# Fitting a nanobody to toxin YoeB

A tyrosine on a helix of toxin YoeB, from the Microgenomates group, is the landmark of this binding site. It shares the surface with leucines and isoleucines from strands and loops, a glutamate and a pair of helical lysines.

The target sequence is: MEILPLSEKVKNKIEKQGLRRKFDKQTKLLINNLKHPGLNIELLEPREYGIYSFRIDIKHRALFVFRPDKQAVEILAITLHYR

The binder is a nanobody (VHH), which starts as: AVQLQASGGGFVQPGGSLRLSCAASGFTFSSYNMGWFRQAPGKEREFVSAISSSGGSTYYADSVKGRFTISRDNSKNTVYLQMNSLRAEDTATYYCARNDSDLPLVVFKYIDDIVWGQGTQVTVSS

In silico complex, binder last:
């Protein structure tokens, strides 16, 4: 599993929120084991769009999609808890 | 400075209708997806509806689908929410929102890259 290069918007959000180290830790887990319990991966509604999230820290999640070949993920956004 | 001013709220009986307006200034209105959120007392803000920058696509929360219609007029820098068949549970402060994300319209409710406007009160009571 690999992660596609981050957009400038995603990179800037990570820096503004001080999340670089936590994000890097979680993406290493994602690359090595999608089922790692520390990721807390969720499928977002509407489910048919295939948009997932993983936990960065207690307050932040990353939104992502799988590429069609399932060999890579694309990080779409960094957000606070979606409630 | 970006400004979003919602208006058109008021008191209405159940089954009634209201039309909300949101006047936008300080940015290129036609370049942004727009939406409505609402917040009832003691609750978190919730997504109501969204519309694409061109107005060609719309998305609604299940609780309002079929009763509310979002629209926009890019020549007037205004987004609208026509609310029909109003119910007591629609009572809330309604907020106009600009979407600053690149995400699809259907996930508008999950993002925090949003600029919020001033709200307008809607009260549905007999």
């Amino acid at each position: 599993m690999e992660i596609l290069p981050l957009s400038e918007k995603v990179k800037n959000k990570i820096e503004k929120q001080g999340l670089r180290r936590k994000f890097d830790k979680q993406t290493k887990l994602l690359i090595n084991n999608l089922k790692h319990p520390g990721l807390n991966i969720e499928l977002l509604e509407p489910r048919e769009y295939g948009i997932y999230s993983f936990r960065i820290d207690i307050k932040h999640r990353a939104l992502f999609v799988f590429r069609p070949d399932k060999q890579a993920v694309e990080i779409l956004a960094i957000t606070l808890h979606y409630r | 400075a970006v400004q979003l001013q919602a208006s058109g709220g008021g008191f209405v009986q159940p089954g009634g209708s209201l039309r909300l307006s949101c006047a936008a200034s300080g940015f290129t209105f036609s370049s942004y997806n727009m939406g409505w959120f609402r917040q009832a007392p003691g609750k978190e803000r919730e997504f109501v509806s969204a519309i694409s920058s061109s107005g060609g696509s719309t998305y609604y929360a299940d609780s309002v689908k079929g009763r509310f219609t979002i629209s926009r007029d890019n020549s007037k820098n205004t987004v609208y929410l026509q609310m029909n068949s109003l119910r007591a549970e629609d009572t809330a402060t309604y907020y106009c929102a600009r979407n600053d994300s690149d995400l699809p319209l259907v996930v508008f409710k999950y993002i925090d890259d949003i600029v919020w406007g001033q709200g307008t009160q809607v009260t549905v009571s007999s």

Every structure and outcome here comes from computation, with nothing measured in an assay. Numbering runs sequentially along each chain and follows no antibody scheme.

At the start, the binder's CDR3 loop makes most of the contacts. Its Leu103, Val106, Val107 and Tyr110 lie against largely nonpolar surface, while its Asp112 and Asp113 form salt bridges with target Lys13. From CDR2, Tyr59 rests on target Pro46.

## 1. Ile111→Leu

Binder Ile111, in CDR3, only grazes target Thr79. Does it matter where this side chain branches?

The candidate ranks better and becomes the running best. Leu111 lightly touches target Leu63, Ala77 and Thr79, although binder Tyr110 stops packing against target Glu45. Moving the branch outward probably helps the side chain follow the strand surface.

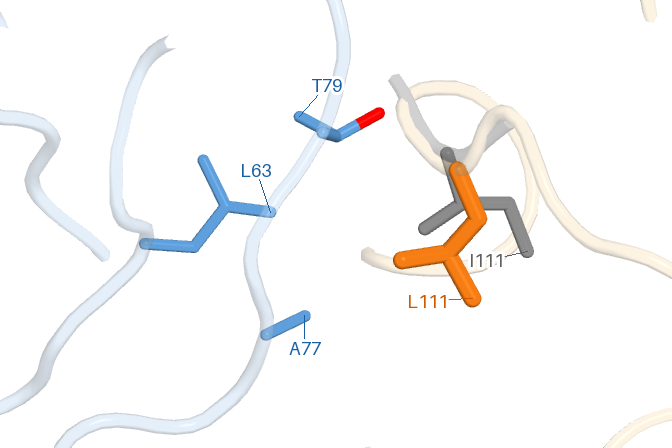
Ile111→Leu beside target Leu63, Ala77 and Thr79, with the old side chain gray, the new one orange and target residues blue. Here and below, any dashes link polar atoms that lie close in one sampled model; some don't hold up in repeat predictions, and the text doesn't count them.

## 2. Pro104→Met

Pro104, in CDR3, sits against target Ile51. What happens when a long, flexible methionine takes its place?

Predicted affinity falls, so proline stays. Met104 reaches target Tyr49 as well as Ile51, but the added contact may not repay the loss of a ring that restrains the loop.

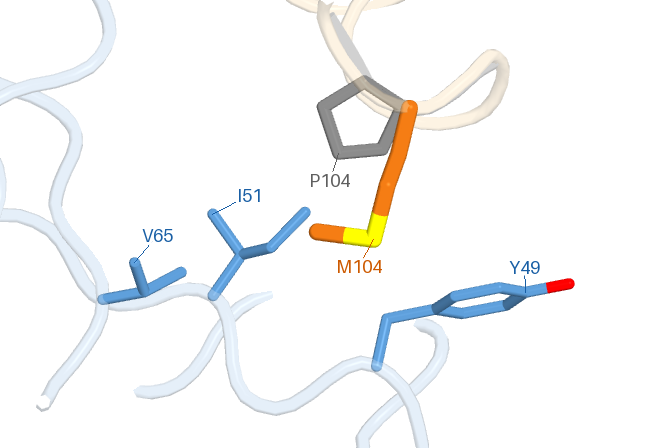
Pro104→Met with target Tyr49, Ile51 and Val65.

## 3. Tyr110→Met

Binder Tyr110 lies against target Leu44 and Tyr82 and hydrogen-bonds to the backbone of target Glu45, while its own backbone bonds to target Thr79. How does methionine compare?

It scores below the running best and is dropped. Met110 keeps the Thr79 bond and meets target Leu44 and Leu63, and binder Lys109 now bonds to the Glu45 backbone. Tyrosine likely does better because it offers a broad ring and a hydroxyl together.

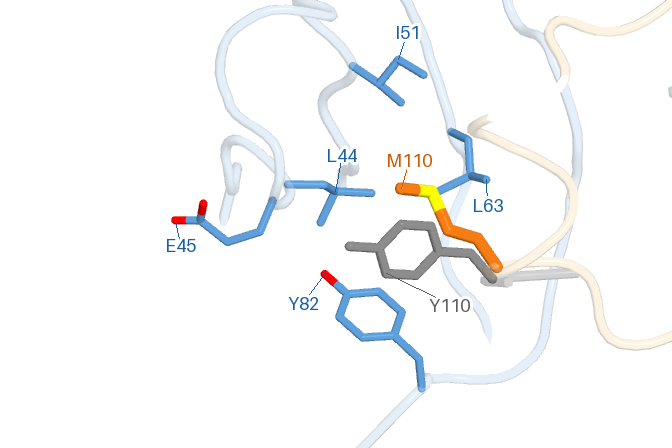
Tyr110→Met among target Leu44, Glu45, Ile51, Leu63 and Tyr82.

## 4. Asn99→Glu/Lys109→Leu

In CDR3, Asn99 brushes target Lys9, and Lys109 brushes target Glu45 and Pro46. What comes of adding a negative charge and removing a positive one?

Predicted affinity rises, and both mutations are carried forward. Glu99 forms a salt bridge with target Lys9, replacing one made by binder Asp100, while Leu109 keeps the same faint contacts as the lysine. Binder Tyr59, Pro104 and Val106 gain packing against target Tyr49, Leu76 and Ile51, respectively. The new charge pair is a plausible cause, but this candidate cannot separate the two mutations.

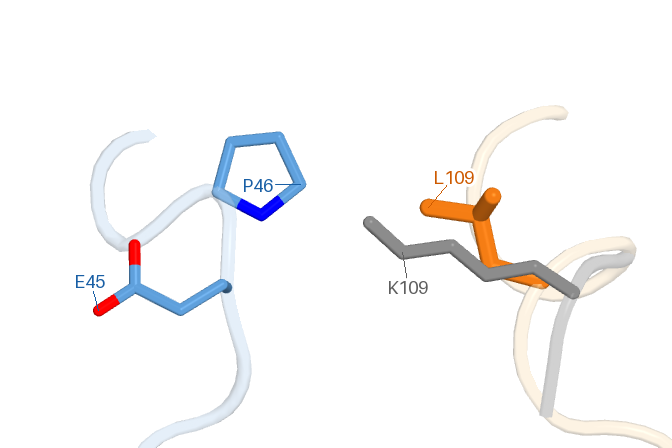
Lys109→Leu beside target Glu45 and Pro46.

## 5. Ser101→Gly/Leu105→Val/Val107→Ile

Ser101 and Leu105 of CDR3 have no lasting contact with the target, and Val107 just reaches target Ile51 and Leu76. What if the first two shrink and the third grows?

The candidate scores above the running best and replaces it. Ile107 settles against target Leu76, Val105 grazes target Tyr49, and Gly101 stays clear. Binder Tyr110 gains target Ile51 and Leu63, while binder Tyr59 and Val106 give up their newly gained contacts. Isoleucine may fill the nonpolar patch more fully, though the credit belongs to the set.

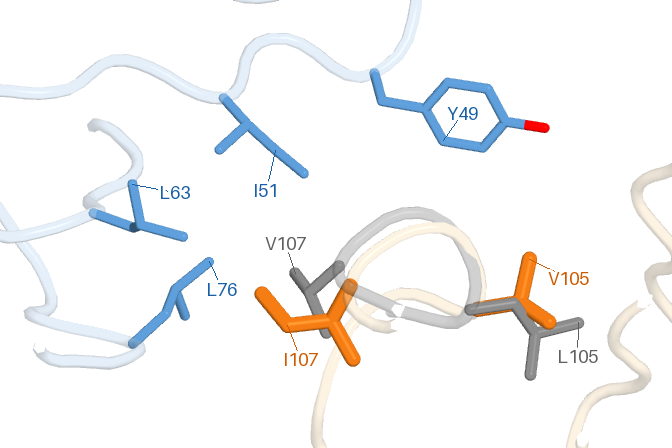
Val107→Ile and Leu105→Val with target Tyr49, Ile51, Leu63 and Leu76.

## 6. Val106→Phe/Leu109→Arg/Asp112→Leu

Binder Val106 rests on target Tyr49, and binder Leu109 skims target Glu45 and Pro46. Binder Asp112 pairs with target Lys13 and both packs and hydrogen-bonds with target Thr79 and Leu80. How does the loop take a new ring, a positive charge and a leucine?

It ranks far worse, and none of the mutations is kept. The binder shifts on the target. Phe106 spreads over target Glu45, Pro46, Tyr49 and Ile51, but Arg109 and Leu112 make only glancing contacts. Losing the aspartate's polar network is a likely cost, though any of the three could contribute.

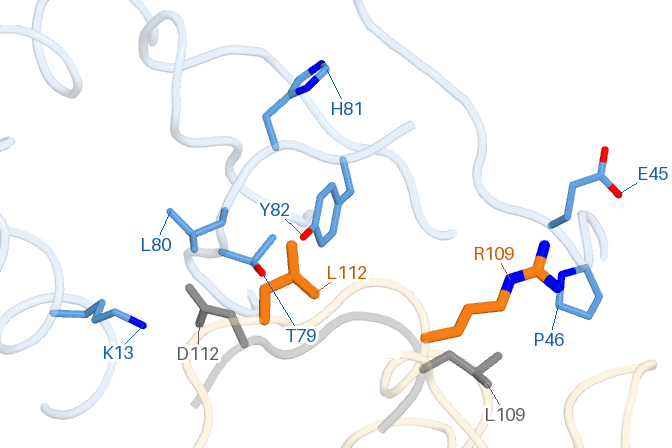
Asp112→Leu and Leu109→Arg with target Lys13, Glu45, Pro46 and Thr79 through Tyr82.

## 7. Val106→Leu

Suppose only binder Val106 changes, where it meets target Tyr49. What does one more carbon do?

It is expected to reduce affinity sharply, so valine remains. Leu106 contacts target Pro46, Tyr49 and Ile51, while binder Tyr110 trades target Ile51 for Tyr82. The larger side chain may crowd its neighbours, so touching more residues need not mean fitting better.

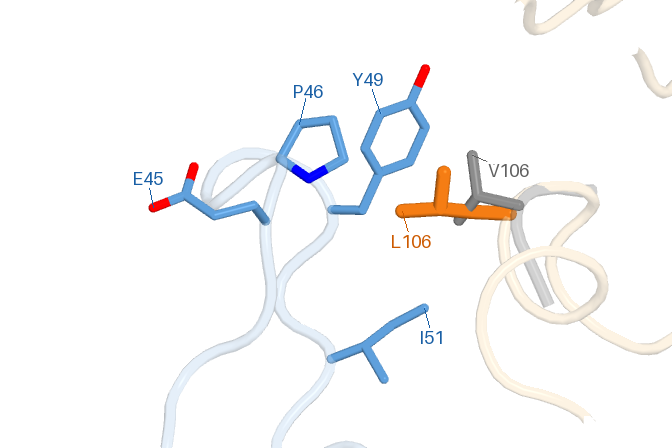
Val106→Leu with target Glu45, Pro46, Tyr49 and Ile51.

## 8. Glu99→Asp/Leu103→Ile

Binder Glu99 pairs with target Lys9, and binder Leu103 lies on target Leu76. Does the interface notice two conservative swaps?

The candidate scores far below the running best and is set aside. Both new residues keep those partners, while target Ile51 passes from binder Tyr110 to binder Ile107. The contacts do not readily explain so large a drop.

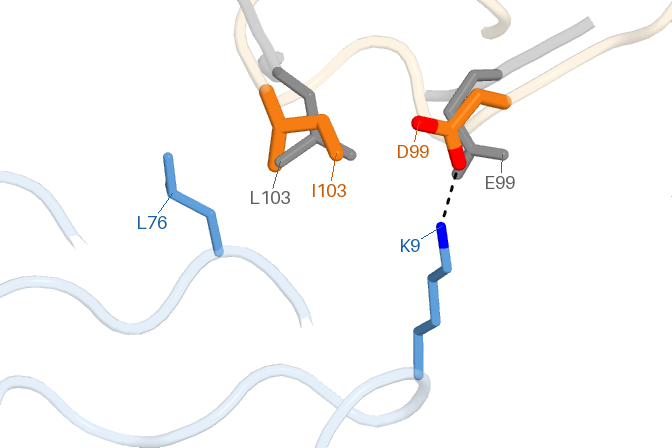
Leu103→Ile and Glu99→Asp with target Leu76 and Lys9.

## 9. Leu111→Arg/Asp112→Gly

Binder Leu111 lightly touches target Ala77 and Thr79, next to where binder Asp112 holds target Lys13, Thr79 and Leu80. What follows when arginine and glycine replace them?

This candidate ranks far worse and is not kept. Its placement on the target is too uncertain for contacts to be read. Glycine cannot form the salt bridge, and arginine brings positive charge toward a lysine-bearing surface, so either may be responsible.

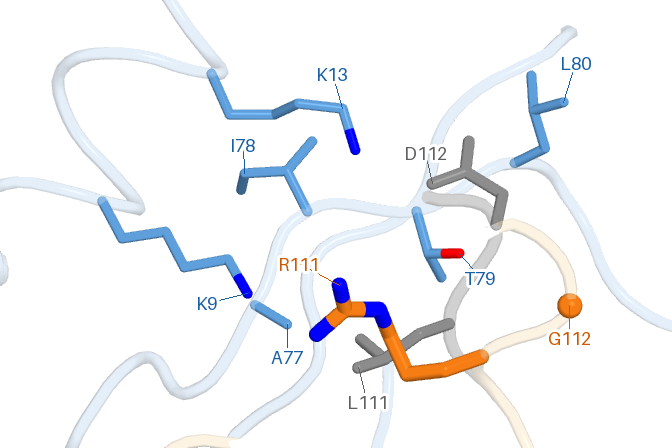
Asp112→Gly and Leu111→Arg laid onto the running best's pose, with target Lys9, Lys13 and Ala77 through Leu80.

## 10. Ser31→Thr

Over in CDR1, Ser31 has no regular partner on the target. Does an extra methyl group register?

Predicted affinity is about unchanged, and the running best keeps serine. Thr31 finds no partner either, presumably because it lies away from the interface.

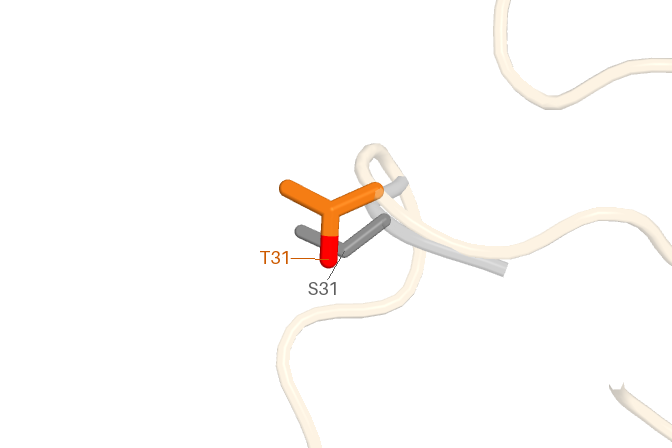
Ser31→Thr, with no target residue close enough to draw.

## 11. Val105→Leu/Tyr110→Gln

Binder Val105 grazes target Tyr49. Binder Tyr110 now packs against target Leu44, Ile51 and Leu63 and hydrogen-bonds with target Glu45 and Thr79. How do a restored leucine and a glutamine fare?

Predicted affinity falls steeply, and both are discarded. No reliable binding arrangement emerges. Glutamine can hydrogen-bond but lacks a broad nonpolar face. Since earlier designs accommodate Leu105, the missing ring is the likelier cause, though it is not isolated here.

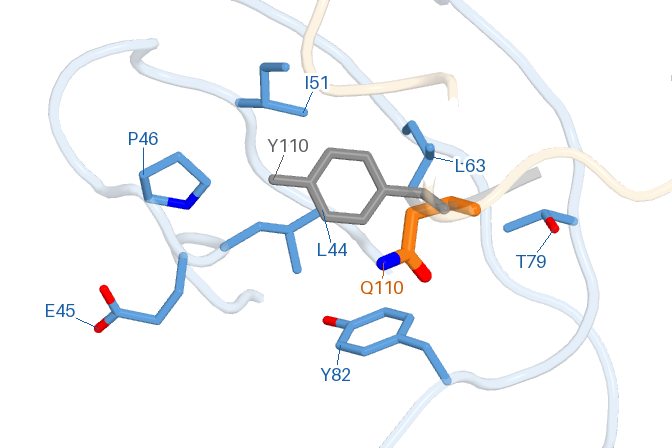
Tyr110→Gln laid onto the running best's pose, with target residues including Leu44, Glu45, Ile51, Leu63 and Thr79.

## 12. Asp102→Ser

Asp102 lies within CDR3 but makes no consistent target contact. Does its charge count?

The candidate ranks about level with the running best, which retains aspartate. Ser102 also stays off the target, suggesting that this charge matters little.

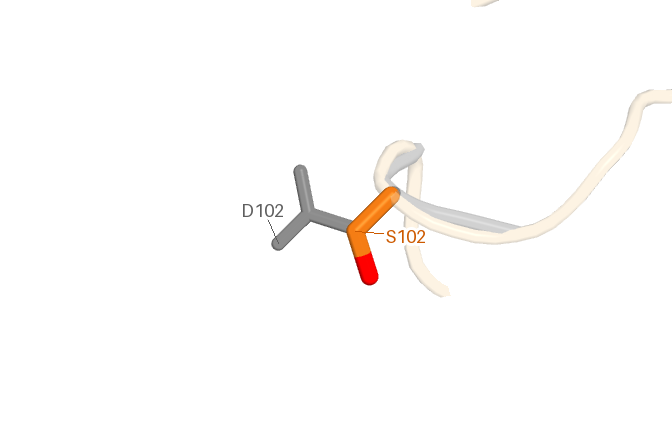
Asp102→Ser, with no target residue near enough to show.

## 13. Glu99→Asn

Binder Glu99 holds its salt bridge to target Lys9. What if it alone returns to the starting asparagine?

The reversal ranks far worse, so glutamate stays. Asn99 hardly reaches the lysine, and binder Tyr110 loses target Ile51. This single mutation shows that Glu99 matters in the running best, probably through its charge pair.

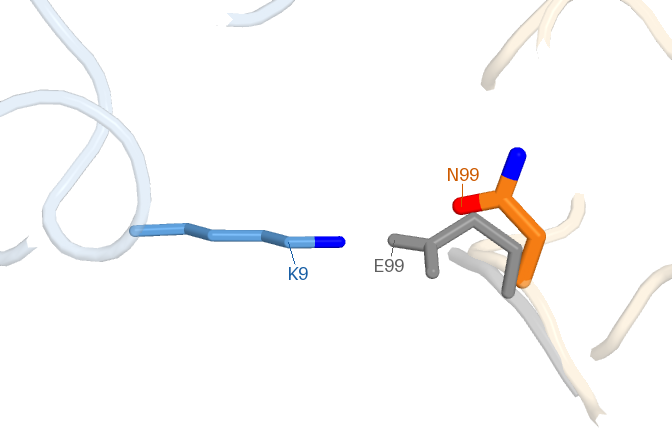
Glu99→Asn beside target Lys9.

## 14. Leu111→Ser

Binder Leu111 has only light contact with target Ala77 and Thr79. How does a small polar residue do there?

Serine is expected to reduce affinity and is not adopted. It just touches target Thr79, while binder Asp112 loses its backbone bond to that residue and binder Tyr110 exchanges target Ile51 for Tyr82. Leucine's bulk may help position both neighbours.

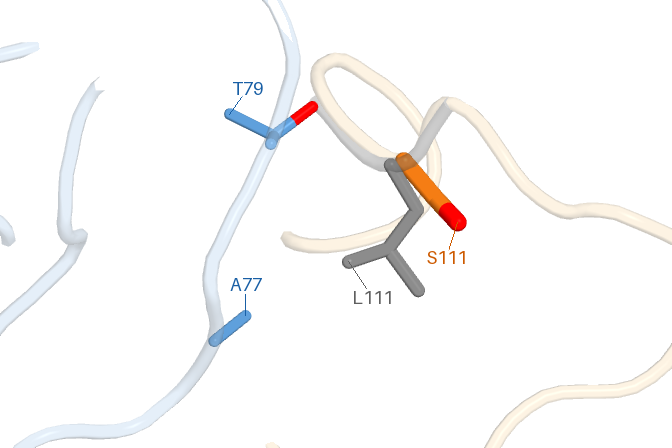
Leu111→Ser with target Ala77 and Thr79.

## 15. Leu109→Glu

Binder Leu109 skims target Glu45 and Pro46. What does a carboxylate do in this spot?

It scores below the running best, and leucine is retained. Glu109 makes no lasting contact, and binder Tyr110 leaves target Ile51 and Leu63 for Tyr82. Repulsion from target Glu45 could be disturbing the loop.

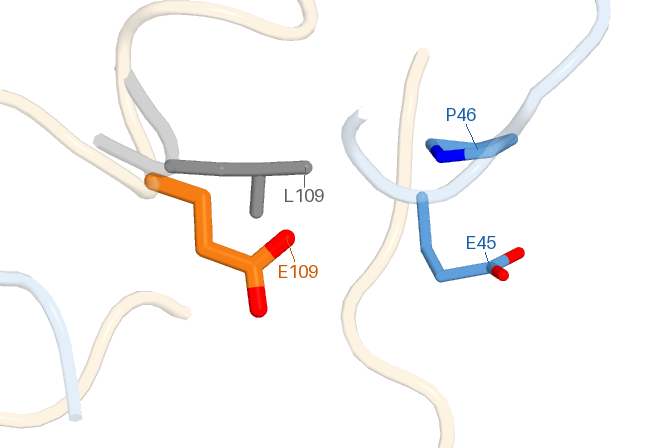
Leu109→Glu with target Glu45 and Pro46.

## 16. Glu99→Asp

Binder Glu99 reaches target Lys9 with a negative charge. What happens with the same charge on a shorter arm, and nothing else altered?

The candidate ranks worse, leaving the running best in place. Asp99 still forms the salt bridge, but target Ile51 again passes from binder Tyr110 to binder Ile107. The shorter reach may tug the loop out of its preferred shape. The drop is milder than in candidate 8, suggesting that Leu103→Ile adds a cost there.

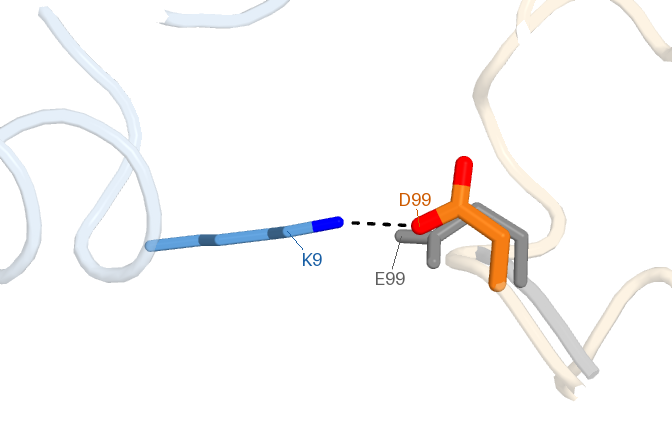
Glu99→Asp beside target Lys9.

## The resulting design and what YoeB asks of a binder

The overall best is candidate 5, which carries Asn99→Glu/Ser101→Gly/Leu105→Val/Val107→Ile/Lys109→Leu/Ile111→Leu and ranks far better than the start, with a confidently predicted interface.

Its sequence is: AVQLQASGGGFVQPGGSLRLSCAASGFTFSSYNMGWFRQAPGKEREFVSAISSSGGSTYYADSVKGRFTISRDNSKNTVYLQMNSLRAEDTATYYCAREDGDLPVVIFLYLDDIVWGQGTQVTVSS

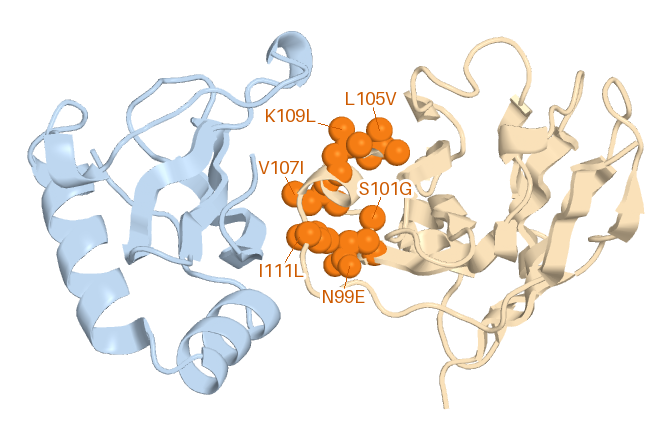
The whole final complex, with the target pale blue, the binder pale orange and side chains that differ from the start as orange spheres.

The predictions favor a CDR3 that combines acidic anchors with a closely fitted nonpolar middle. Binder position 99 meets target Lys9 best as glutamate, less well as aspartate and poorly as asparagine. Binder Asp112 and Asp113 pair with target Lys13, although Asp112 is only ever changed alongside other residues and Asp113 is untested.

Between these anchors, the predictions favor tyrosine at binder position 110, covering target Leu44, Ile51 and Leu63 while bonding to the Glu45 backbone. Binder Leu103, Pro104 and Ile107 gather on target Leu76, and a compact binder Val106 suits target Tyr49. Leucine serves at binder positions 109 and 111 despite its light contacts.

The changes to avoid in the binder are extra bulk at 106, methionine for the proline at 104, loss of the ring at 110, an acid at 109, a small polar residue at 111 and removal of the acids facing the target's lysines. On this surface, side chains of fitting length and shape tend to rank above those that simply touch more.